The target is the KH type-2 domain of small ribosomal subunit protein uS3 from Shewanella sp.

Target sequence: VRKYLADKLQAASVSKIVIERPAKSIRVTIHTARPGVVIGKKGEDVEVLRAAVSKLAGTPAQINIAEIR

Starting nanobody (VHH), numbered sequentially along the chain: QVQLQESGGGLVQAGGSLRLSCAASGRVTSINRYGWYRQAPGKERELVATIKRDGSTDYADSVRGRFTIARDNAKNTVYLQMNSLNPEDTAVYYCNAWVKDPRERIYSFYWGQGTQVTVSS

Folding the sequences together gives this model.
């Protein structure tokens, strides 16, 4: 999961990726200076990330985006 | 935390209408935007309509004029009225919520489980 996100998000100025596994799920928080790049127009890019992370982890996934300055 | 539950899907003949509902629960006061997306077999999930906290709406070109998104703040429910349906509208329809925590500048995205809409010719 971490490697996939690091490779996928090279253009997004990601400072760190936090991965948590609460009760039979995965929660990923992406810290980025450019949240719009991660989210994409109308949210389509973040949905791609959610679907891929869910498939890799075999569980429901939640993506959070933390904006840094 | 936010949970979303869609309902109202089903089988309808071409030219017909359906109204989908999405009930939100949990920390619903943090929801900044609701959206409806759909995913046909073998295709990627696509945006259908959005409604922001201020009531402003946006629609995909393929549904503009036929579909209407609305919200009921008292019931924390968002609706999609679908008129003039055709077989190309057949898909699983998903409710989505964008939550923005202004104190921590965190964007969170929640999805429902989906409801099937099938339009027969």

All structures and binding outcomes here are computed predictions, not measurements.

Round 1 makes the replacement Thr29→Ile in the binder's CDR1, where threonine has no lasting contact with the target. For Thr29→Ile, predicted binding is about steady. Isoleucine does not engage the target either, and the starting design remains the parent sequence, which changes only when a variant improves on it.

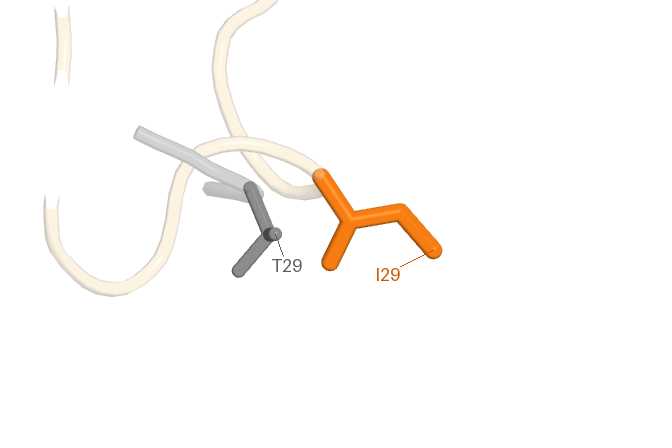
Thr29→Ile, with the old side chain gray and the new one orange; target residues, blue in close-ups, are too distant to appear here. In every panel, a dashed line is a polar contact in that particular model; the text counts only contacts that most of the models share.

Round 2 tries Ser108→Asn + Phe109→Tyr in CDR3. Ser108 hydrogen-bonds to target Asn64, and Phe109 rests against target Ile39, Val46 and Ile65. The sequence containing both is predicted to bind far more loosely. No reliable bound arrangement emerges. A hydroxyl may be unwelcome on that hydrophobic patch, though either replacement could be responsible.

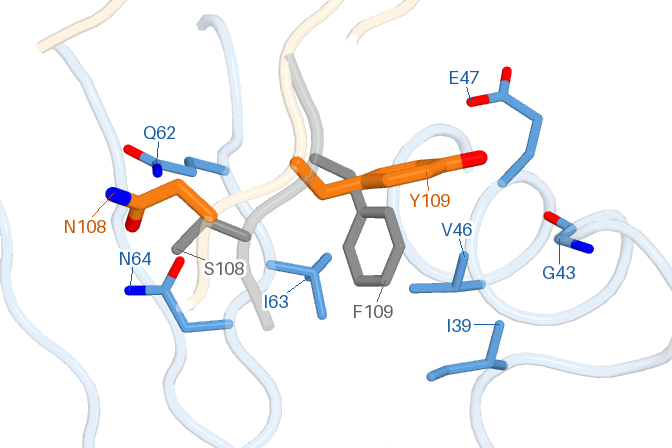
Ser108→Asn + Phe109→Tyr overlaid on the parent's pose, near target Ile39, Val46 and Asn64.

Round 3 combines Tyr107→Phe + Ser108→Asn. Tyr107, the serine's CDR3 neighbour, touches target Pro35, Ile39 and Ile65, and its backbone hydrogen-bonds to that of Ile65. The pair leaves the nanobody a weaker binder in the prediction. Its placement is uncertain, and the recurrence of Asn108 casts suspicion on that residue without isolating it.

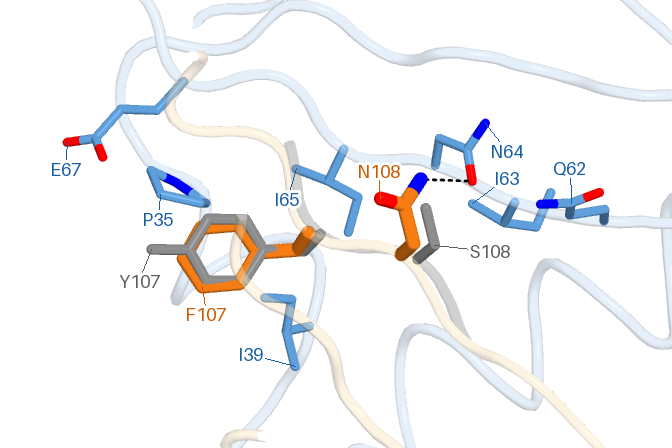
Tyr107→Phe + Ser108→Asn beside target Pro35, Ile39, Asn64 and Ile65.

Round 4 alters the same contacts with Tyr107→Phe + Ser108→Asp. According to the prediction, this variant binds far worse than the parent sequence. It also lacks a dependable pose. Only residue 108 differs from round 3, suggesting that a negative charge there is less tolerable than a neutral amide.

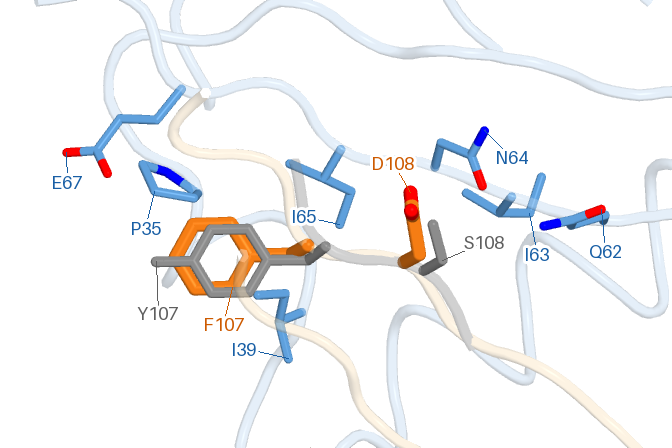
Tyr107→Phe + Ser108→Asp beside target Pro35, Ile39, Asn64 and Ile65.

Round 5 tests Arg53→Ser + Asp54→Gly at CDR2 positions without stable target contacts. Introducing them is expected to leave binding roughly intact. The new residues also stay clear of the target, and the loss of a hydrogen bond from binder Trp111 to target Glu47 appears to cost little.

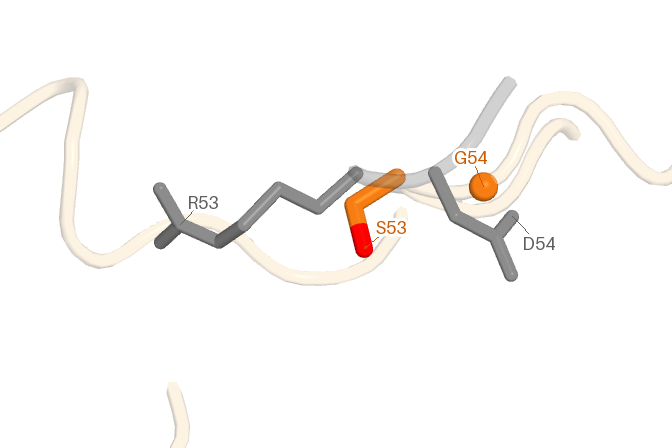
Arg53→Ser + Asp54→Gly, with no target residue near enough to draw.

Round 6 makes Asp58→Asn + Tyr107→Trp. Asp58 in CDR2 forms a salt bridge with target Lys42, while Tyr107 covers target Pro35, Ile39 and Ile65. Swapped into the parent sequence, the pair hardly alters modelled binding. Asn58 only grazes Lys42, and the Trp111 hydrogen bond again disappears. Trp107 keeps the Ile39 contact and the backbone bond to Ile65, which may be enough.

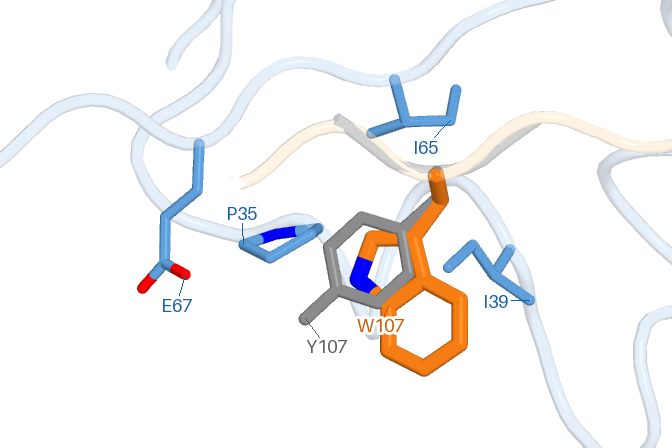
Tyr107→Trp with target Pro35, Ile39 and Ile65.

Round 7 brings Ser108→Leu + Tyr110→Asn. Ser108 bonds to target Asn64, and Tyr110, also in CDR3, lies against target Gln62 and hydrogen-bonds to it. For this pair, predicted binding is much lower. The complex is poorly defined, but leucine cannot make serine's side-chain bond and asparagine offers less surface than tyrosine, so either could matter.

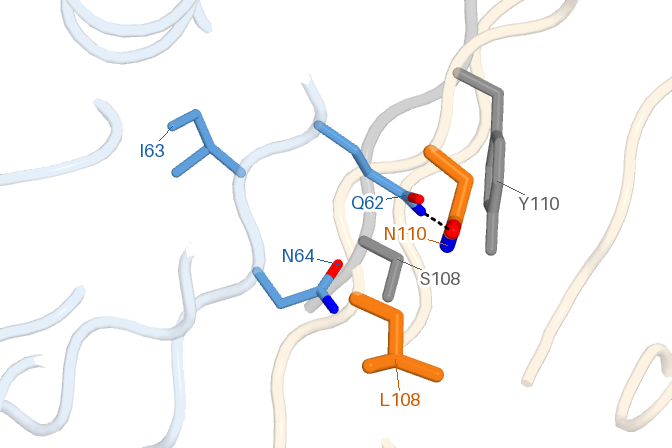
Ser108→Leu + Tyr110→Asn along target Gln62, Ile63 and Asn64.

Round 8 tries Arg105→Val + Tyr107→Leu. In CDR3, Arg105 pairs its backbone with target Glu67 and touches the like-charged target Arg69, while Tyr107 pairs with target Ile65. The sequence containing both is computed to bind much more loosely. With no trustworthy pose, contacts cannot explain the drop.

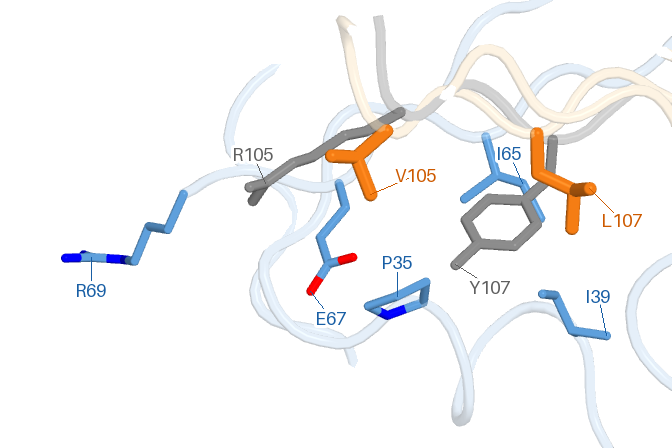
Arg105→Val + Tyr107→Leu near target Ile39, Ile65, Glu67 and Arg69.

Round 9 tests Ile106→Asn + Ser108→Gly, at CDR3 residues that meet target Ala66 and Asn64 respectively. The replacements leave a far weaker predicted binder. Its position on the target is unresolved. Losing a hydrophobic side chain while adding flexible glycine might unsettle this strand-like segment.

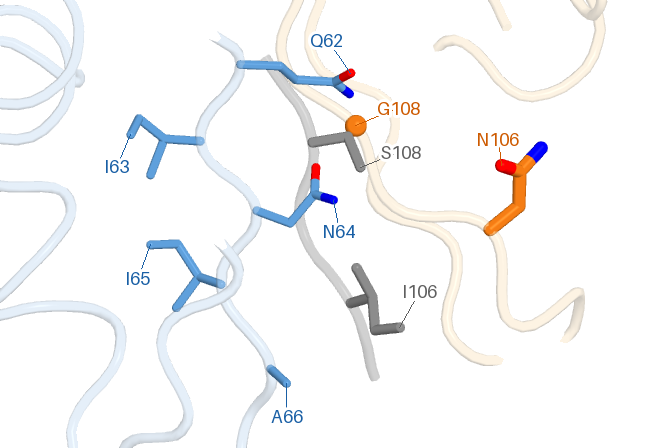
Ile106→Asn + Ser108→Gly overlaid on the parent's pose, beside target Asn64 and Ala66.

Round 10 makes Tyr107→Val alone, removing the ring that contacts target Pro35, Ile39 and Ile65. According to the prediction, the variant binds better than the parent sequence, and it takes over that role. Val107 retains only the backbone bond to Ile65. Binder Arg33 replaces binder Tyr37 in bonding to the target Lys42 backbone, and binder Arg45 loses its packing and salt bridge with target Glu47. Valine's preference for strands may help, as may the shift in contacts.

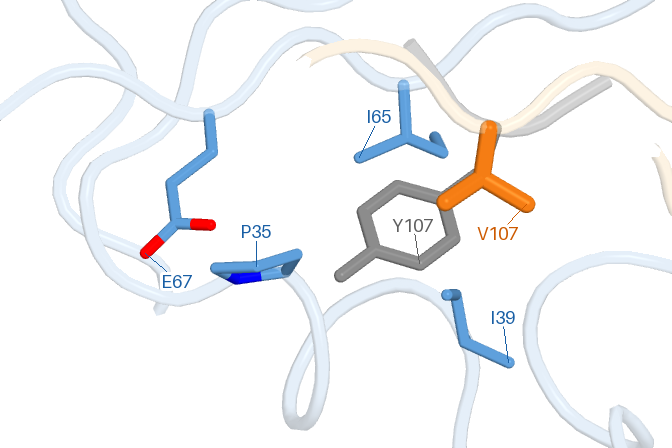
Tyr107→Val with target Pro35, Ile39 and Ile65.

Round 11 tries Val107→Pro + Ser108→Ala, at the residues bonded to target Ile65 and Asn64. Introducing them is expected to lower binding sharply. No convincing pose results. Proline lacks a backbone NH and plausibly disrupts strand pairing, although alanine also removes a hydroxyl.

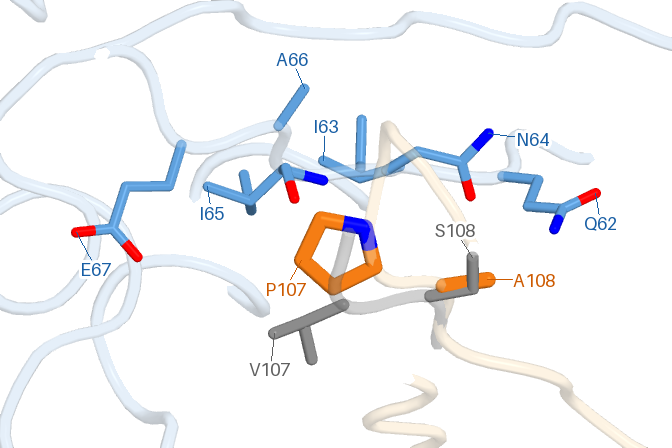
Val107→Pro + Ser108→Ala overlaid on the parent's pose, beside target Asn64 and Ile65.

Round 12 tests Phe109→Gly. In this parent sequence, Phe109 sits against target Ile39, Val46, Ile63 and Ile65 and shares a backbone bond with Ile63. Swapped in, glycine severely impairs predicted binding. The binder can no longer be placed reliably, probably because the ring serves as a hydrophobic anchor.

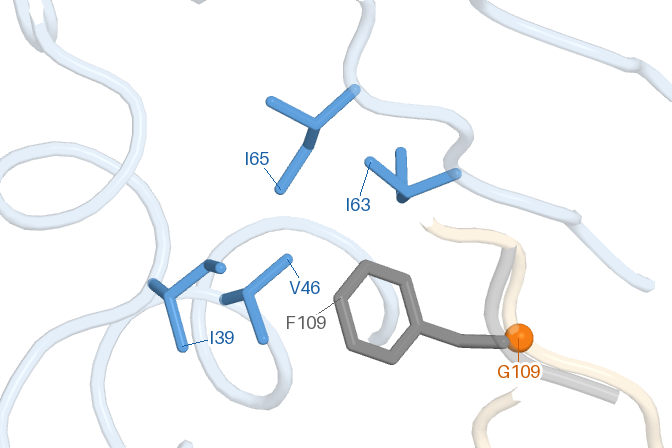
Phe109→Gly among target Ile39, Val46, Ile63 and Ile65.

Round 13 combines Trp98→Gln + Glu104→Thr in CDR3. Trp98 leans on target Ile39, Lys42 and Gly43, whereas Glu104 has no consistent partner. For this pair, predicted binding is higher, and both enter the parent sequence. Gln98 just brushes Ile39 and Gly43, and Thr104 stays unengaged. Binder Arg33 now touches Gly43, while binder Tyr37 bonds to the Gly43 backbone and contacts target Glu47. Binder Arg105 loses its backbone bond to target Glu67, and Phe109 and Trp111 lose their packing on target Ile39 and Arg50 respectively. A smaller residue 98 may let the target loop settle closer, but the two replacements are not tested separately.

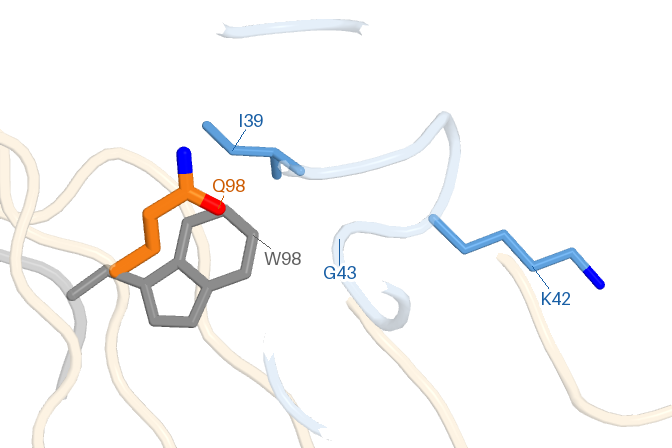
Trp98→Gln facing target Ile39, Lys42 and Gly43.

Round 14 makes Ser108→Ile + Phe109→Trp. The serine bonds to target Asn64, and the phenylalanine now touches target Val46 and Ile65. The sequence containing both is predicted to bind far more loosely. Its pose is uncertain, and crowding by the larger side chains is one possible cause.

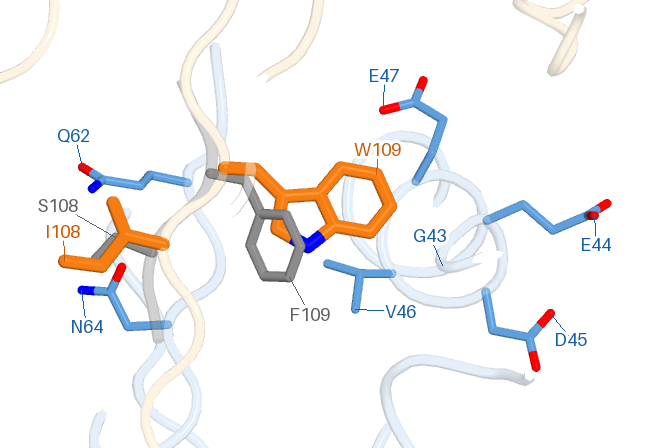
Ser108→Ile + Phe109→Trp overlaid on the parent's pose, near target Gly43, Val46 and Asn64.

Round 15 tries Lys100→Tyr + Val107→Tyr. Lys100 in CDR3 forms a salt bridge with target Glu67, and Val107 holds the backbone bond to target Ile65. The pair leaves the nanobody a stronger predicted binder and is carried forward. Tyr100 hydrogen-bonds to Glu67, and Tyr107 again covers target Pro35, Ile39 and Ile65. Binder Arg105 recovers its backbone bond and Phe109 its Ile39 contact, while Ser108 loses its bond to target Asn64. Fuller hydrophobic coverage may contribute. Since valine wins in round 10, the preference at 107 may depend on its surroundings, or Tyr100 may supply the gain.

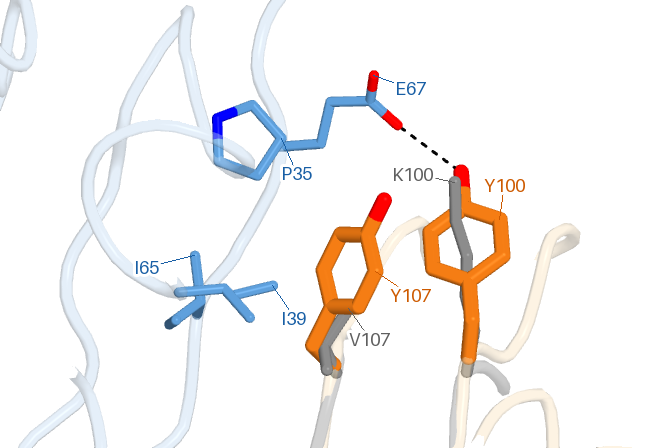
Lys100→Tyr + Val107→Tyr with target Pro35, Ile39, Ile65 and Glu67.

Round 16 tests Tyr107→His + Phe109→Tyr, changing the rings that together span target Pro35, Ile39, Val46 and Ile65. According to the prediction, the variant binds far worse than the parent sequence. His107 loses Pro35, while Tyr109 keeps phenylalanine's partners. Binder Ser108 regains its bond, but Arg33, Gln98 and Tyr100 lose interactions with target Gly43, Ile39 and Glu67 respectively. More polar rings probably suit this nonpolar surface poorly.

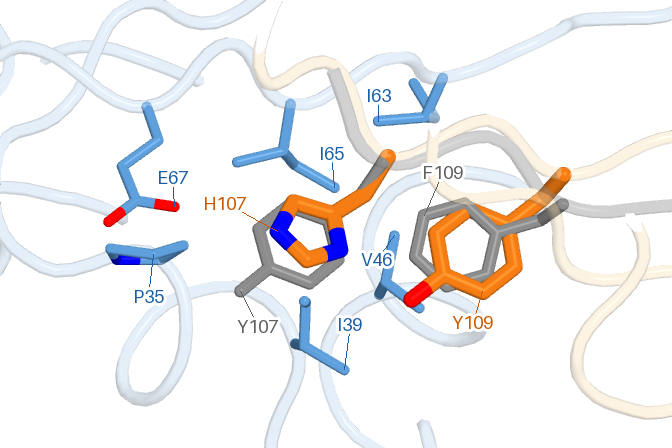
Tyr107→His + Phe109→Tyr over target Pro35, Ile39, Val46 and Ile65.

Round 17 makes Thr50→Trp in CDR2, where threonine only skims target Lys42. Introducing it is expected to lower binding greatly. Trp50 does press against Lys42, but binder Tyr59 loses its backbone hydrogen bond to that residue, and binder Arg33 and Leu47 come away from target Gly43 and Glu44. The bulky indole likely displaces this part of the target.

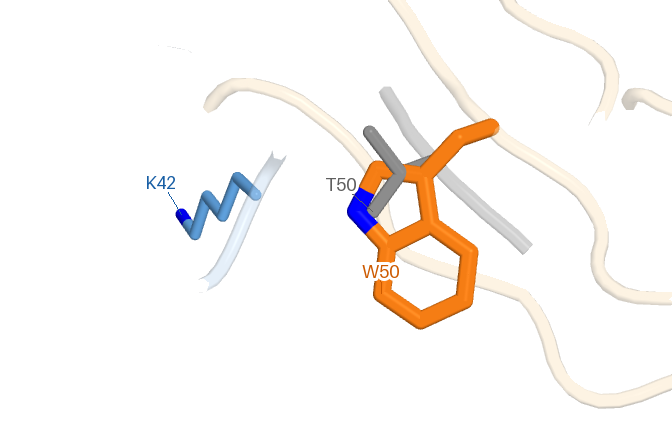
Thr50→Trp next to target Lys42.

Round 18 combines Tyr100→Arg + Phe109→Leu. Tyr100 bonds to target Glu67, and Phe109 contacts target Ile39, Val46 and Ile65. Swapped into the parent sequence, the pair strongly impairs modelled binding. Arg100 makes a salt bridge with Glu67 and the Ser108 bond returns, but Leu109 reaches only Val46. The polar gains apparently cannot offset the lost packing, though neither replacement is isolated.

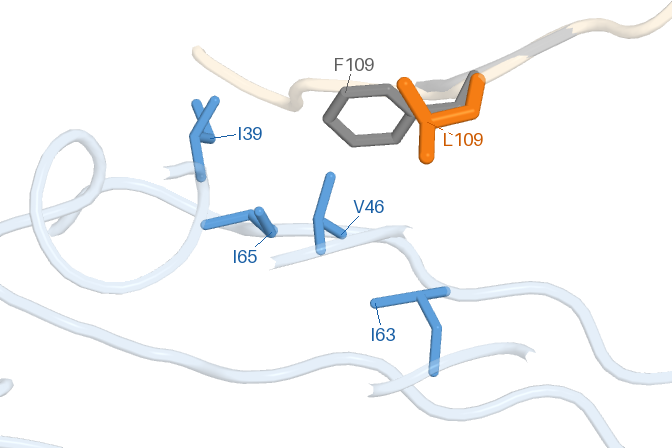
Phe109→Leu among target Ile39, Val46, Ile63 and Ile65.

Round 19 tries Tyr107→Met, replacing the ring on target Pro35, Ile39 and Ile65. For Tyr107→Met, predicted binding is lower. Methionine keeps the backbone bond but packs against Ile39 alone, and binder Gln98 loses its Ile39 contact as the Ser108 bond returns. This flexible side chain may offer neither a ring's coverage nor valine's strand preference.

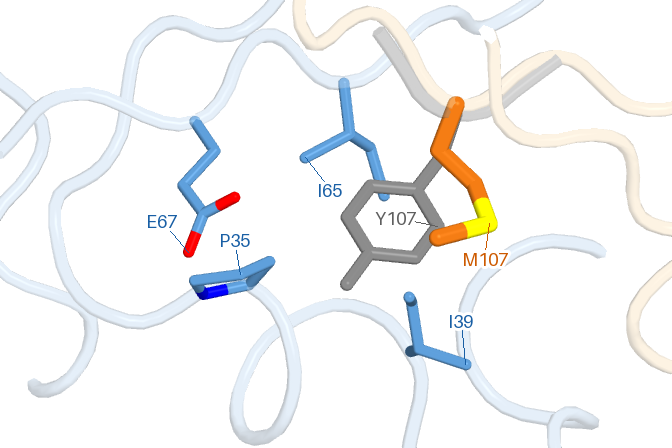
Tyr107→Met with target Pro35, Ile39 and Ile65.

The best design overall comes from round 15 and is predicted to bind far better than the start. It carries Trp98→Gln + Lys100→Tyr + Glu104→Thr, with position 107 back at tyrosine.

Final sequence: QVQLQESGGGLVQAGGSLRLSCAASGRVTSINRYGWYRQAPGKERELVATIKRDGSTDYADSVRGRFTIARDNAKNTVYLQMNSLNPEDTAVYYCNAQVYDPRTRIYSFYWGQGTQVTVSS

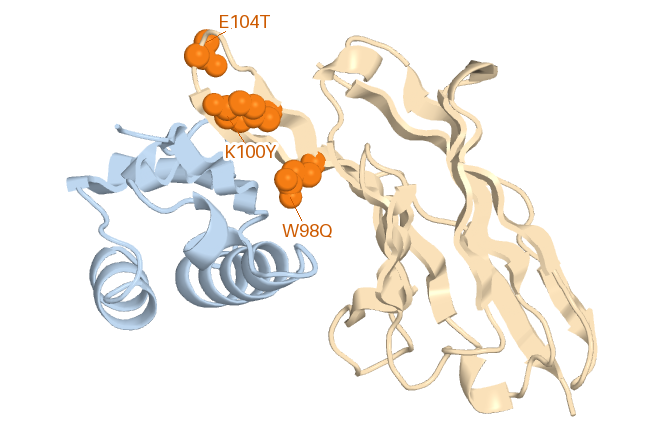
The final complex, with the target pale blue, the binder pale orange and side chains that differ from the start as orange spheres.

The predictions favor a binder whose CDR3 runs along the target's strand, with the backbones of residues 105 and 107 bonded to target Glu67 and Ile65, and Ile106 resting on target Ala66. The clearest side-chain preference is phenylalanine at binder position 109, against target Ile39, Val46 and Ile65. Position 107 is more adaptable: tyrosine extends the packing to target Pro35, while valine and tryptophan are workable in the starting background. Glutamine at 98 and a tyrosine at 100 that bonds to target Glu67 are favored too, each as part of a pair of replacements. Outside CDR3, binder Arg33 and Tyr37 offer hydrogen bonds to the backbone of target Lys41 to Gly43, and framework Leu47 and Trp111 lie against target Glu44 and Glu47.

The predictions disfavor tryptophan at binder position 50, methionine at 107 and glycine at 109, and every combination that changes Phe109 fares badly. Ser108 is safest kept, since all variants that replace it do worse, although each carries another replacement and the serine's hydrogen bond is dispensable. Adding a salt bridge or hydrogen bond appears less useful than preserving the strand pairing and the hydrophobic anchor.